Swapping side chains on a minibinder against a PC4 domain protein

The binder covers a patch of the target where several strands lie beside a helix, presenting leucines and phenylalanines bordered by charged and polar side chains. The target is a transcriptional coactivator p15 (PC4) C-terminal domain-containing protein from the Terrabacteria group, and the binder is a helical minibinder of 77 residues.

Target sequence, possibly one domain of the protein: MSEFKFEIVEHLLTLSESDKGWTKELNRVSFNGAEPKFDIRSWSPDHSKMGKGVTLTNDEFKIILDAFRG

Starting binder: SMEEEKNLKLVNEAIAYAYKVLEKYKDNKEVRAKVKLGVALLIGLKELLKDIEHEDFKKAVENLKKYIEDVVKEAEA

Predicted starting complex, target first:
Amino acid sequence: MSEFKFEIVEHLLTLSESDKGWTKELNRVSFNGAEPKFDIRSWSPDHSKMGKGVTLTNDEFKIILDAFRG
Amino acid sequence: SMEEEKNLKLVNEAIAYAYKVLEKYKDNKEVRAKVKLGVALLIGLKELLKDIEHEDFKKAVENLKKYIEDVVKEAEA
């Protein structure tokens, strides 16, 4: 019954853009007011609609960070 | 806390440095792609300011800054 809500808290990287203007992005996203998560997902041009995507936990993102050790 | 404030300053300074590198290398696609990745990782690290132990956070900032510095060093060689 409650309306599903999302908010892009922070944009990190645009990965690609389709011919129709949808973007695949890495963002920090809050779903239903919850603590933000890292999220890789397609977005409509005005970011009003979510496409398919996957979230990353903070620990998973830390693994990515660790891969860039000098 | 004081440690948290120091780390916030460090990561923000690293991000600022990275954006200056992007301005300098407007026409170099390879440098820009590598530096944009560094910026994304620094912003993601900044979002974890309260979730990472202070010394580990500081080391992560230093590692990412060095990565970007090495990109610049290679481009200038």
């Amino acid at each position: 019954m409650s309306e599903f809500k999302f908010e892009i808290v922070e944009h990190l990287l645009t990965l690609s853009e389709s011919d129709k203007g949808w973007t695949k992005e890495l963002n920090r996203v809050s779903f239903n007011g919850a603590e933000p998560k890292f999220d890789i997902r397609s977005w409509s041009p005005d970011h009003s609609k979510m496409g398919k995507g996957v979230t990353l936990t903070n620990d998973e993102f830390k693994i990515i960070l660790d891969a860039f050790r000098g | 806390s004081m440690e948290e404030e120091k780390n916030l300053k460090l990561v923000n300074e690293a991000i600022a440095y990275a954006y200056k590198v992007l301005e300098k290398y407007k026409d170099n696609k390879e440098v820009r792609a590598k530096v944009k990745l560094g910026v994304a990782l620094l912003i993601g690290l900044k979002e974890l300011l309260k979730d990472i132990e202070h010394e580990d956070f500081k080391k992560a900032v230093e590692n990412l800054k060095k990565y970007i510095e090495d990109v610049v060093k290679e481009a200038e060689a």

All structures and all shifts in binding described here are computed, and none has been checked by experiment. Each candidate is compared with the baseline, the best design up to that point, which at first is the starting binder. Residues belong to the binder unless labelled as the target's.

Q: L45, on the binder's second helix, rests against target L65. Is predicted binding diminished in the L45A candidate?

A: No, it is about the same, and the baseline stays. Alanine still reaches target L65, while a few contacts shift elsewhere. The rest of the leucine side chain appears to be dispensable.

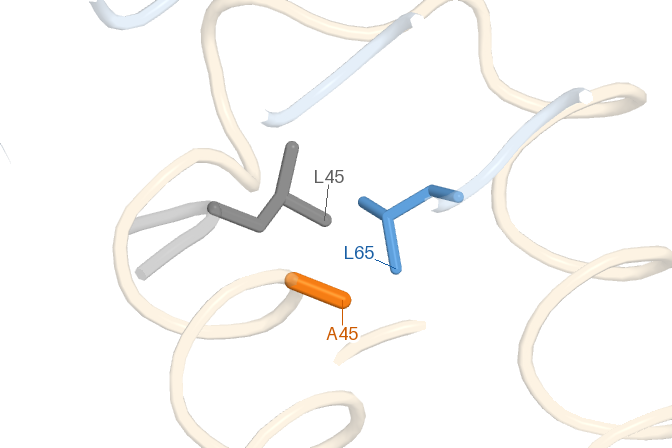
L45A beside target L65, with the old side chain in gray, the new one in orange and the target's residues in blue. In every panel, a dashed line is a polar contact in that particular model; the discussion ignores those that don't recur across predictions.

Q: A60, on the third helix, has no steady contact with the target. Does A60I reduce predicted binding?

A: No, it increases it, and A60I enters the baseline. Isoleucine reaches target L65, and nearby D56 gains a salt bridge to target K62. The larger hydrophobic side chain probably closes a gap that alanine leaves open.

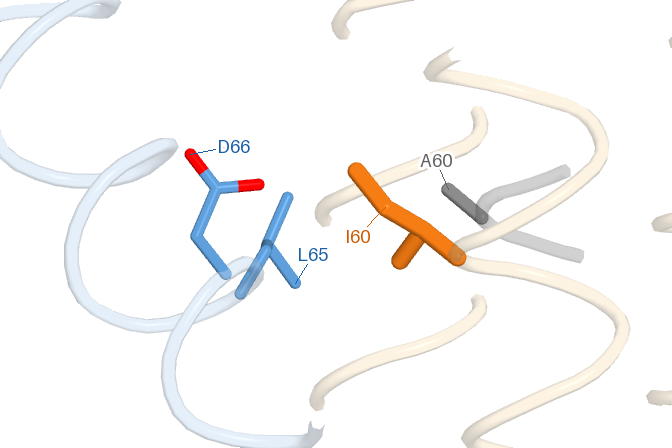
A60I with target L65 and D66.

Q: G44, on the second helix, only grazes target L12, F38 and F61. Which direction does predicted binding move with G44F?

A: Sharply downward, so glycine stays. The candidate has no reliable modelled placement on the target. Probably the helix lies so close to the target here that a phenyl ring cannot fit, however hydrophobic its surroundings.

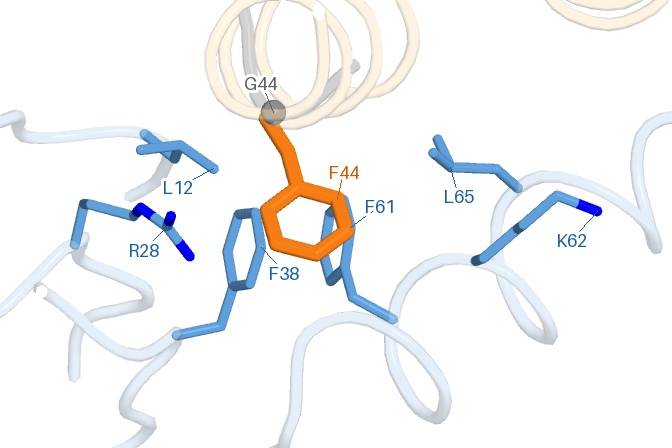
G44F laid onto the baseline's pose, with target L12, R28, F38, F61, K62 and L65.

Q: L48, one turn farther along, lies against target F38 and N58. Does L48V weaken or strengthen the modelled association?

A: It weakens it, and leucine is kept. The modelled complex is too uncertain for new contacts to be read. Valine is shorter and less favorable in a helix, so it may fail to fill the space that leucine occupies.

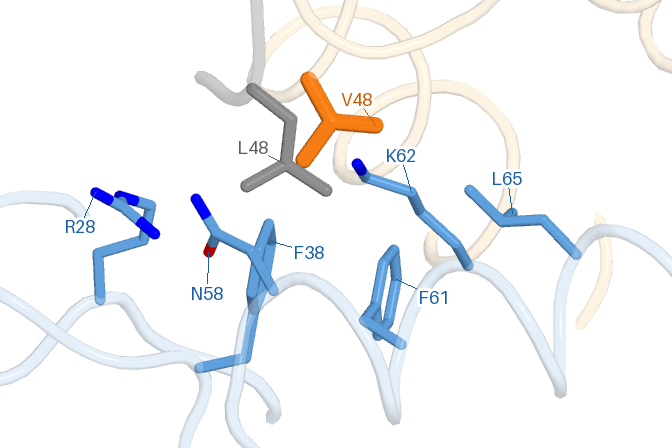
L48V among target R28, F38, N58, F61, K62 and L65.

Q: E47, on the second helix, forms a salt bridge with target R28 but sits near the like charge of target E10. Is predicted binding enhanced by E47V?

A: Yes, greatly, and the swap is carried forward. Valine nestles against target L12, R28 and F38. Elsewhere, K36 gains hydrogen bonds to the backbone of target T14 and L15, and V39 meets target L13, while A40 and I43 lose contacts. Hydrophobic packing and relief from charge repulsion likely outweigh the lost salt bridge.

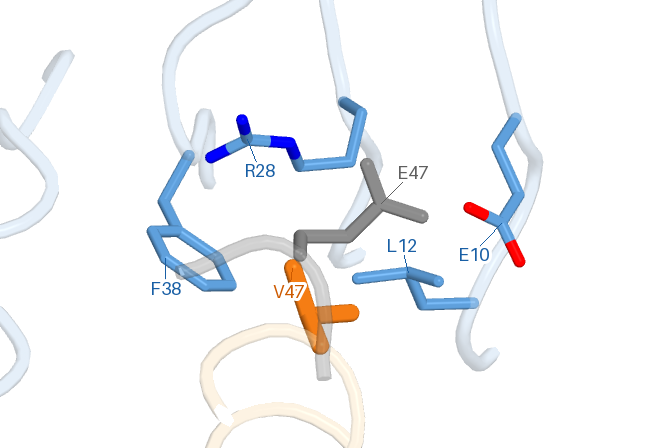
E47V with target E10, L12, R28 and F38.

Q: D56, on the third helix, leans on target R69 and forms a salt bridge with it. Is the D56E candidate predicted to be a poorer binder than the baseline?

A: Yes, a poorer one, so aspartate remains. Glutamate keeps that bridge and adds another to target K62, but it also approaches the negative charge of target D66. K36 loses its bond to target T14, and L48 loses touch with target F61 and K62. The repulsion and the loosened contacts may cost more than the added bridge returns.

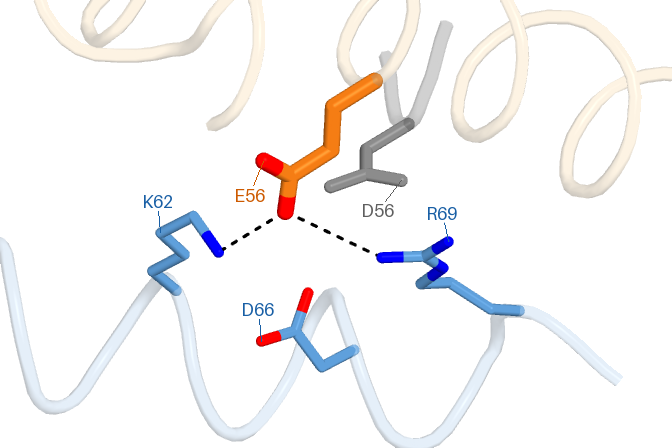
D56E with target K62, D66 and R69.

Q: I43, on the second helix, touches L12 on a target strand. Is computed binding diminished in the I43L candidate?

A: No, it is enhanced, and I43L joins the baseline. Leucine touches the same target residue, so the contacts do not explain the gain. Its different branching or its greater preference for helices may help.

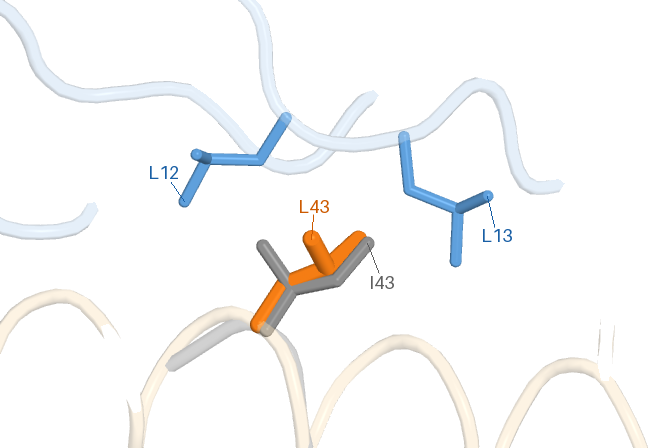
I43L beside target L12 and L13.

Q: L41, on the second helix, sits against L65 and F68 of the target's helix. Does L41R reduce predicted binding?

A: Yes, severely, and the swap is dropped. No dependable bound arrangement emerges. The likely reason is that arginine brings a charge onto a hydrophobic patch, where it must shed water with little in return.

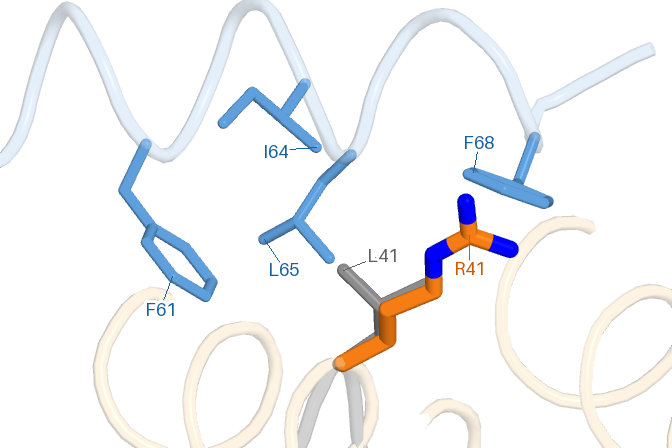
L41R laid onto the baseline's pose, with target F61, I64, L65 and F68.

Q: L37, on the second helix, makes no steady target contact in the current baseline. Which direction does computed binding move with L37F?

A: Upward, making this candidate the baseline. Phenylalanine meets target F68, and L41 gains contact with target F61. The larger ring probably spans the distance more reliably than leucine and gives the target's ring an aromatic partner.

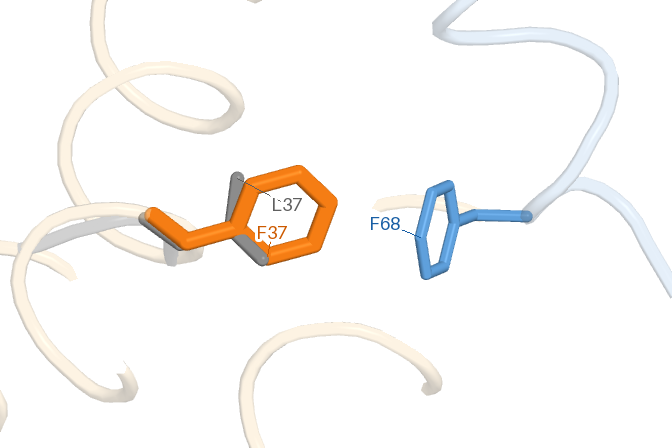
L37F beside target F68.

Q: L41 now touches target F61, L65 and F68, while I52, in a loop, touches target K62. Does L41V+I52Y weaken or strengthen the predicted association?

A: It does neither, and neither swap is kept. Valine retains only target F68, whereas tyrosine lies against target K62 and L65 and hydrogen-bonds to target D66. A loss at one site may offset a gain at the other, but the two effects cannot be separated.

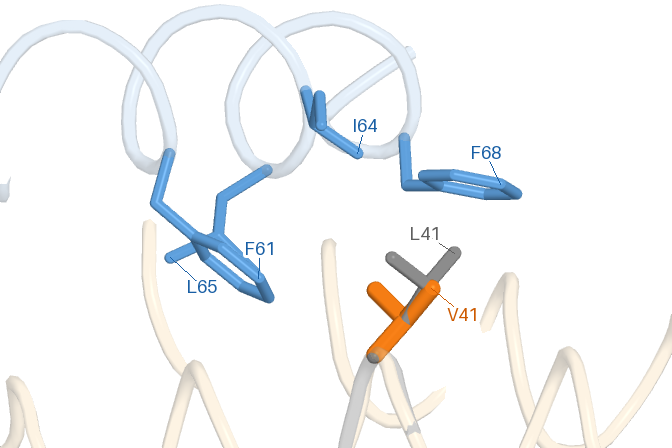
The L41V swap of L41V+I52Y, with target F61, I64, L65 and F68.

Q: D51, at the end of the second helix, has a backbone hydrogen bond with target K62. Is modelled binding enhanced by D51E?

A: No, it is essentially unaltered, and the baseline stands. Glutamate keeps that bond, adding a hydrogen bond to target N58 and a salt bridge to target K62. These polar links may earn little because water competes for them and a flexible side chain must be held still.

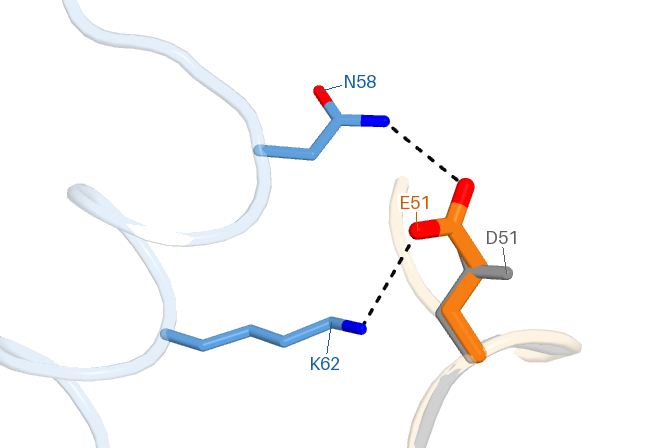
D51E with target N58 and K62.

Q: On the second helix, V39 contacts target L13 and L45 contacts target L65. Is V39L+L45A expected to be a poorer binder than the baseline?

A: No, a better one, and both swaps are carried forward. Each position keeps its partner, and I60 loses contact with target F68, so the contacts offer no clear explanation. The earlier neutral result for L45A hints that V39L helps, but it comes from a different baseline, so the gain belongs to the pair.

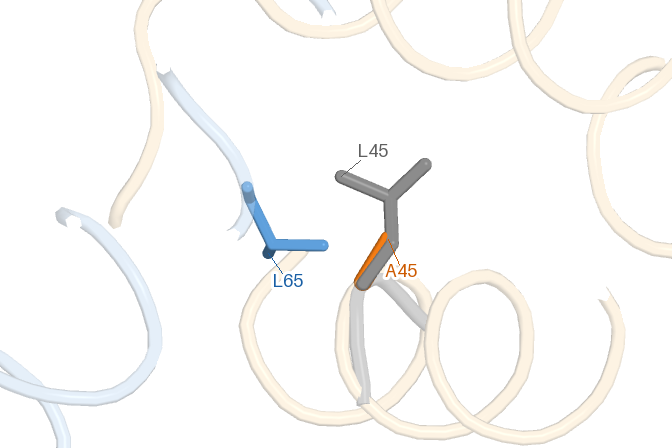
The L45A swap of V39L+L45A, beside target L65.

Q: L48 now sits among target F38, N58, F61 and K62. Is predicted binding diminished in the L48P candidate?

A: Yes, diminished, so leucine stays. Proline holds on to target K62 alone. K36 loses its bond to target L15 and V47 parts from target L12, although I60 regains target F68. Like valine, proline probably underfills this site, and it may also distort the helix.

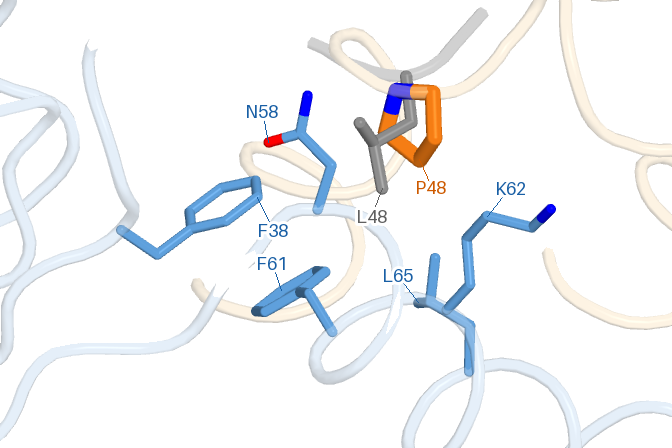
L48P among target F38, N58, F61, K62 and L65.

Q: I60 lies against target L65 and R69. Does I60V reduce computed binding?

A: No, it holds about level, and the baseline keeps isoleucine. Valine touches both partners as well as target F68. Either branched side chain seems large enough to reach the target's helix where alanine falls short.

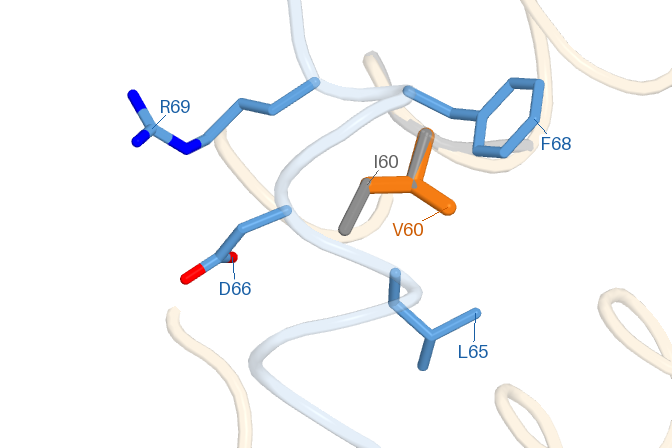
I60V with target L65, D66, F68 and R69.

Q: Y19, on the first helix, just brushes target L12 and L13. Which direction does predicted binding move with Y19R?

A: Nowhere much, and the swap is set aside. Arginine makes only glancing contact with target L12. The position is probably peripheral enough for a charge to remain in water, unlike position 41.

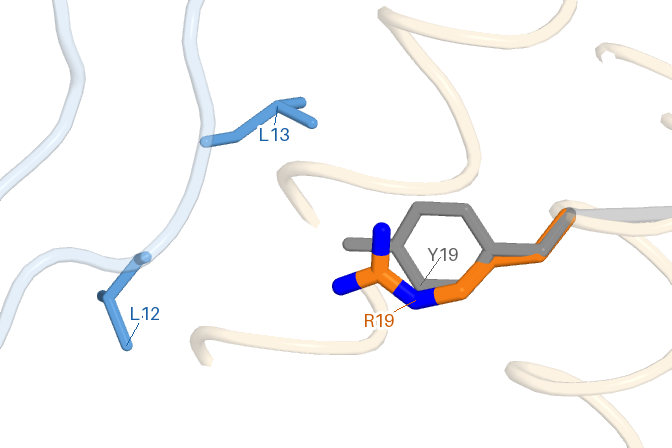
Y19R with target L12 and L13.

Q: L22, also on the first helix, has no lasting contact with the target. Does L22I weaken or strengthen the modelled association?

A: Neither, so the baseline is unchanged. Isoleucine likewise stays clear of the target, and although K36 loses its bond to target L15, no clear cost follows. A conservative swap away from the interface plausibly has little to alter.

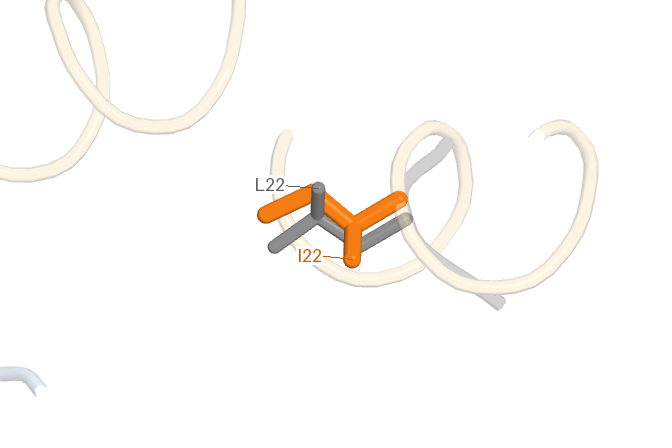
L22I, with no target residue close enough to be drawn.

The best design of the series is L37F+V39L+I43L+L45A+E47V+A60I. It is predicted to bind far better than the starting binder, and its interface is modelled with confidence.

Its sequence: SMEEEKNLKLVNEAIAYAYKVLEKYKDNKEVRAKVKFGLALLLGAKVLLKDIEHEDFKKIVENLKKYIEDVVKEAEA

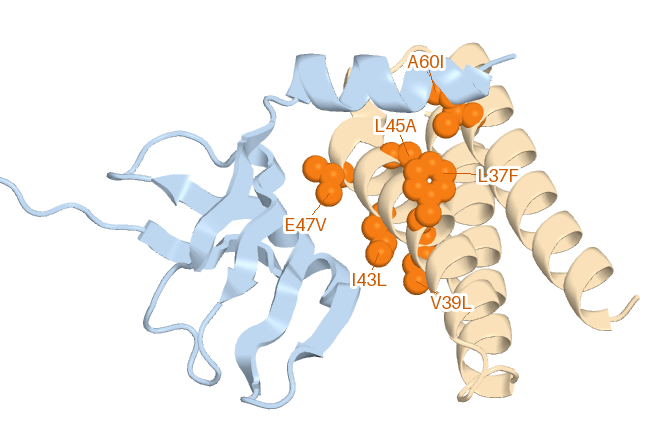
The whole final complex, with the target in pale blue, the binder in pale orange and the side chains that differ from the start as orange spheres.

The predictions favor a largely hydrophobic face on the binder's second helix. Toward the target's strands, L39 and L43 cover target L12 and L13 between them, and valine is much preferred to glutamate at 47, against target L12, R28 and F38. K36 adds hydrogen bonds to the backbone of target T14 and L15. Toward the target's helix, the favored residues are an aromatic ring at 37 against target F68, a hydrophobic side chain at 41, and a full-length leucine at 48 reaching target F38 and F61. Position 44 is best left as glycine on this evidence, and alanine suffices at 45.

The third helix supports this face with isoleucine or valine at 60 against target L65, L64 against target F68, and the short acid D56 beside target R69. The predictions argue most strongly against a bulky ring at 44 and a charged side chain at 41, and also against valine or proline at 48 and acids that reach toward target E10 or D66. Extra polar links at 51 and the swaps tried on the first helix bring no clear predicted benefit.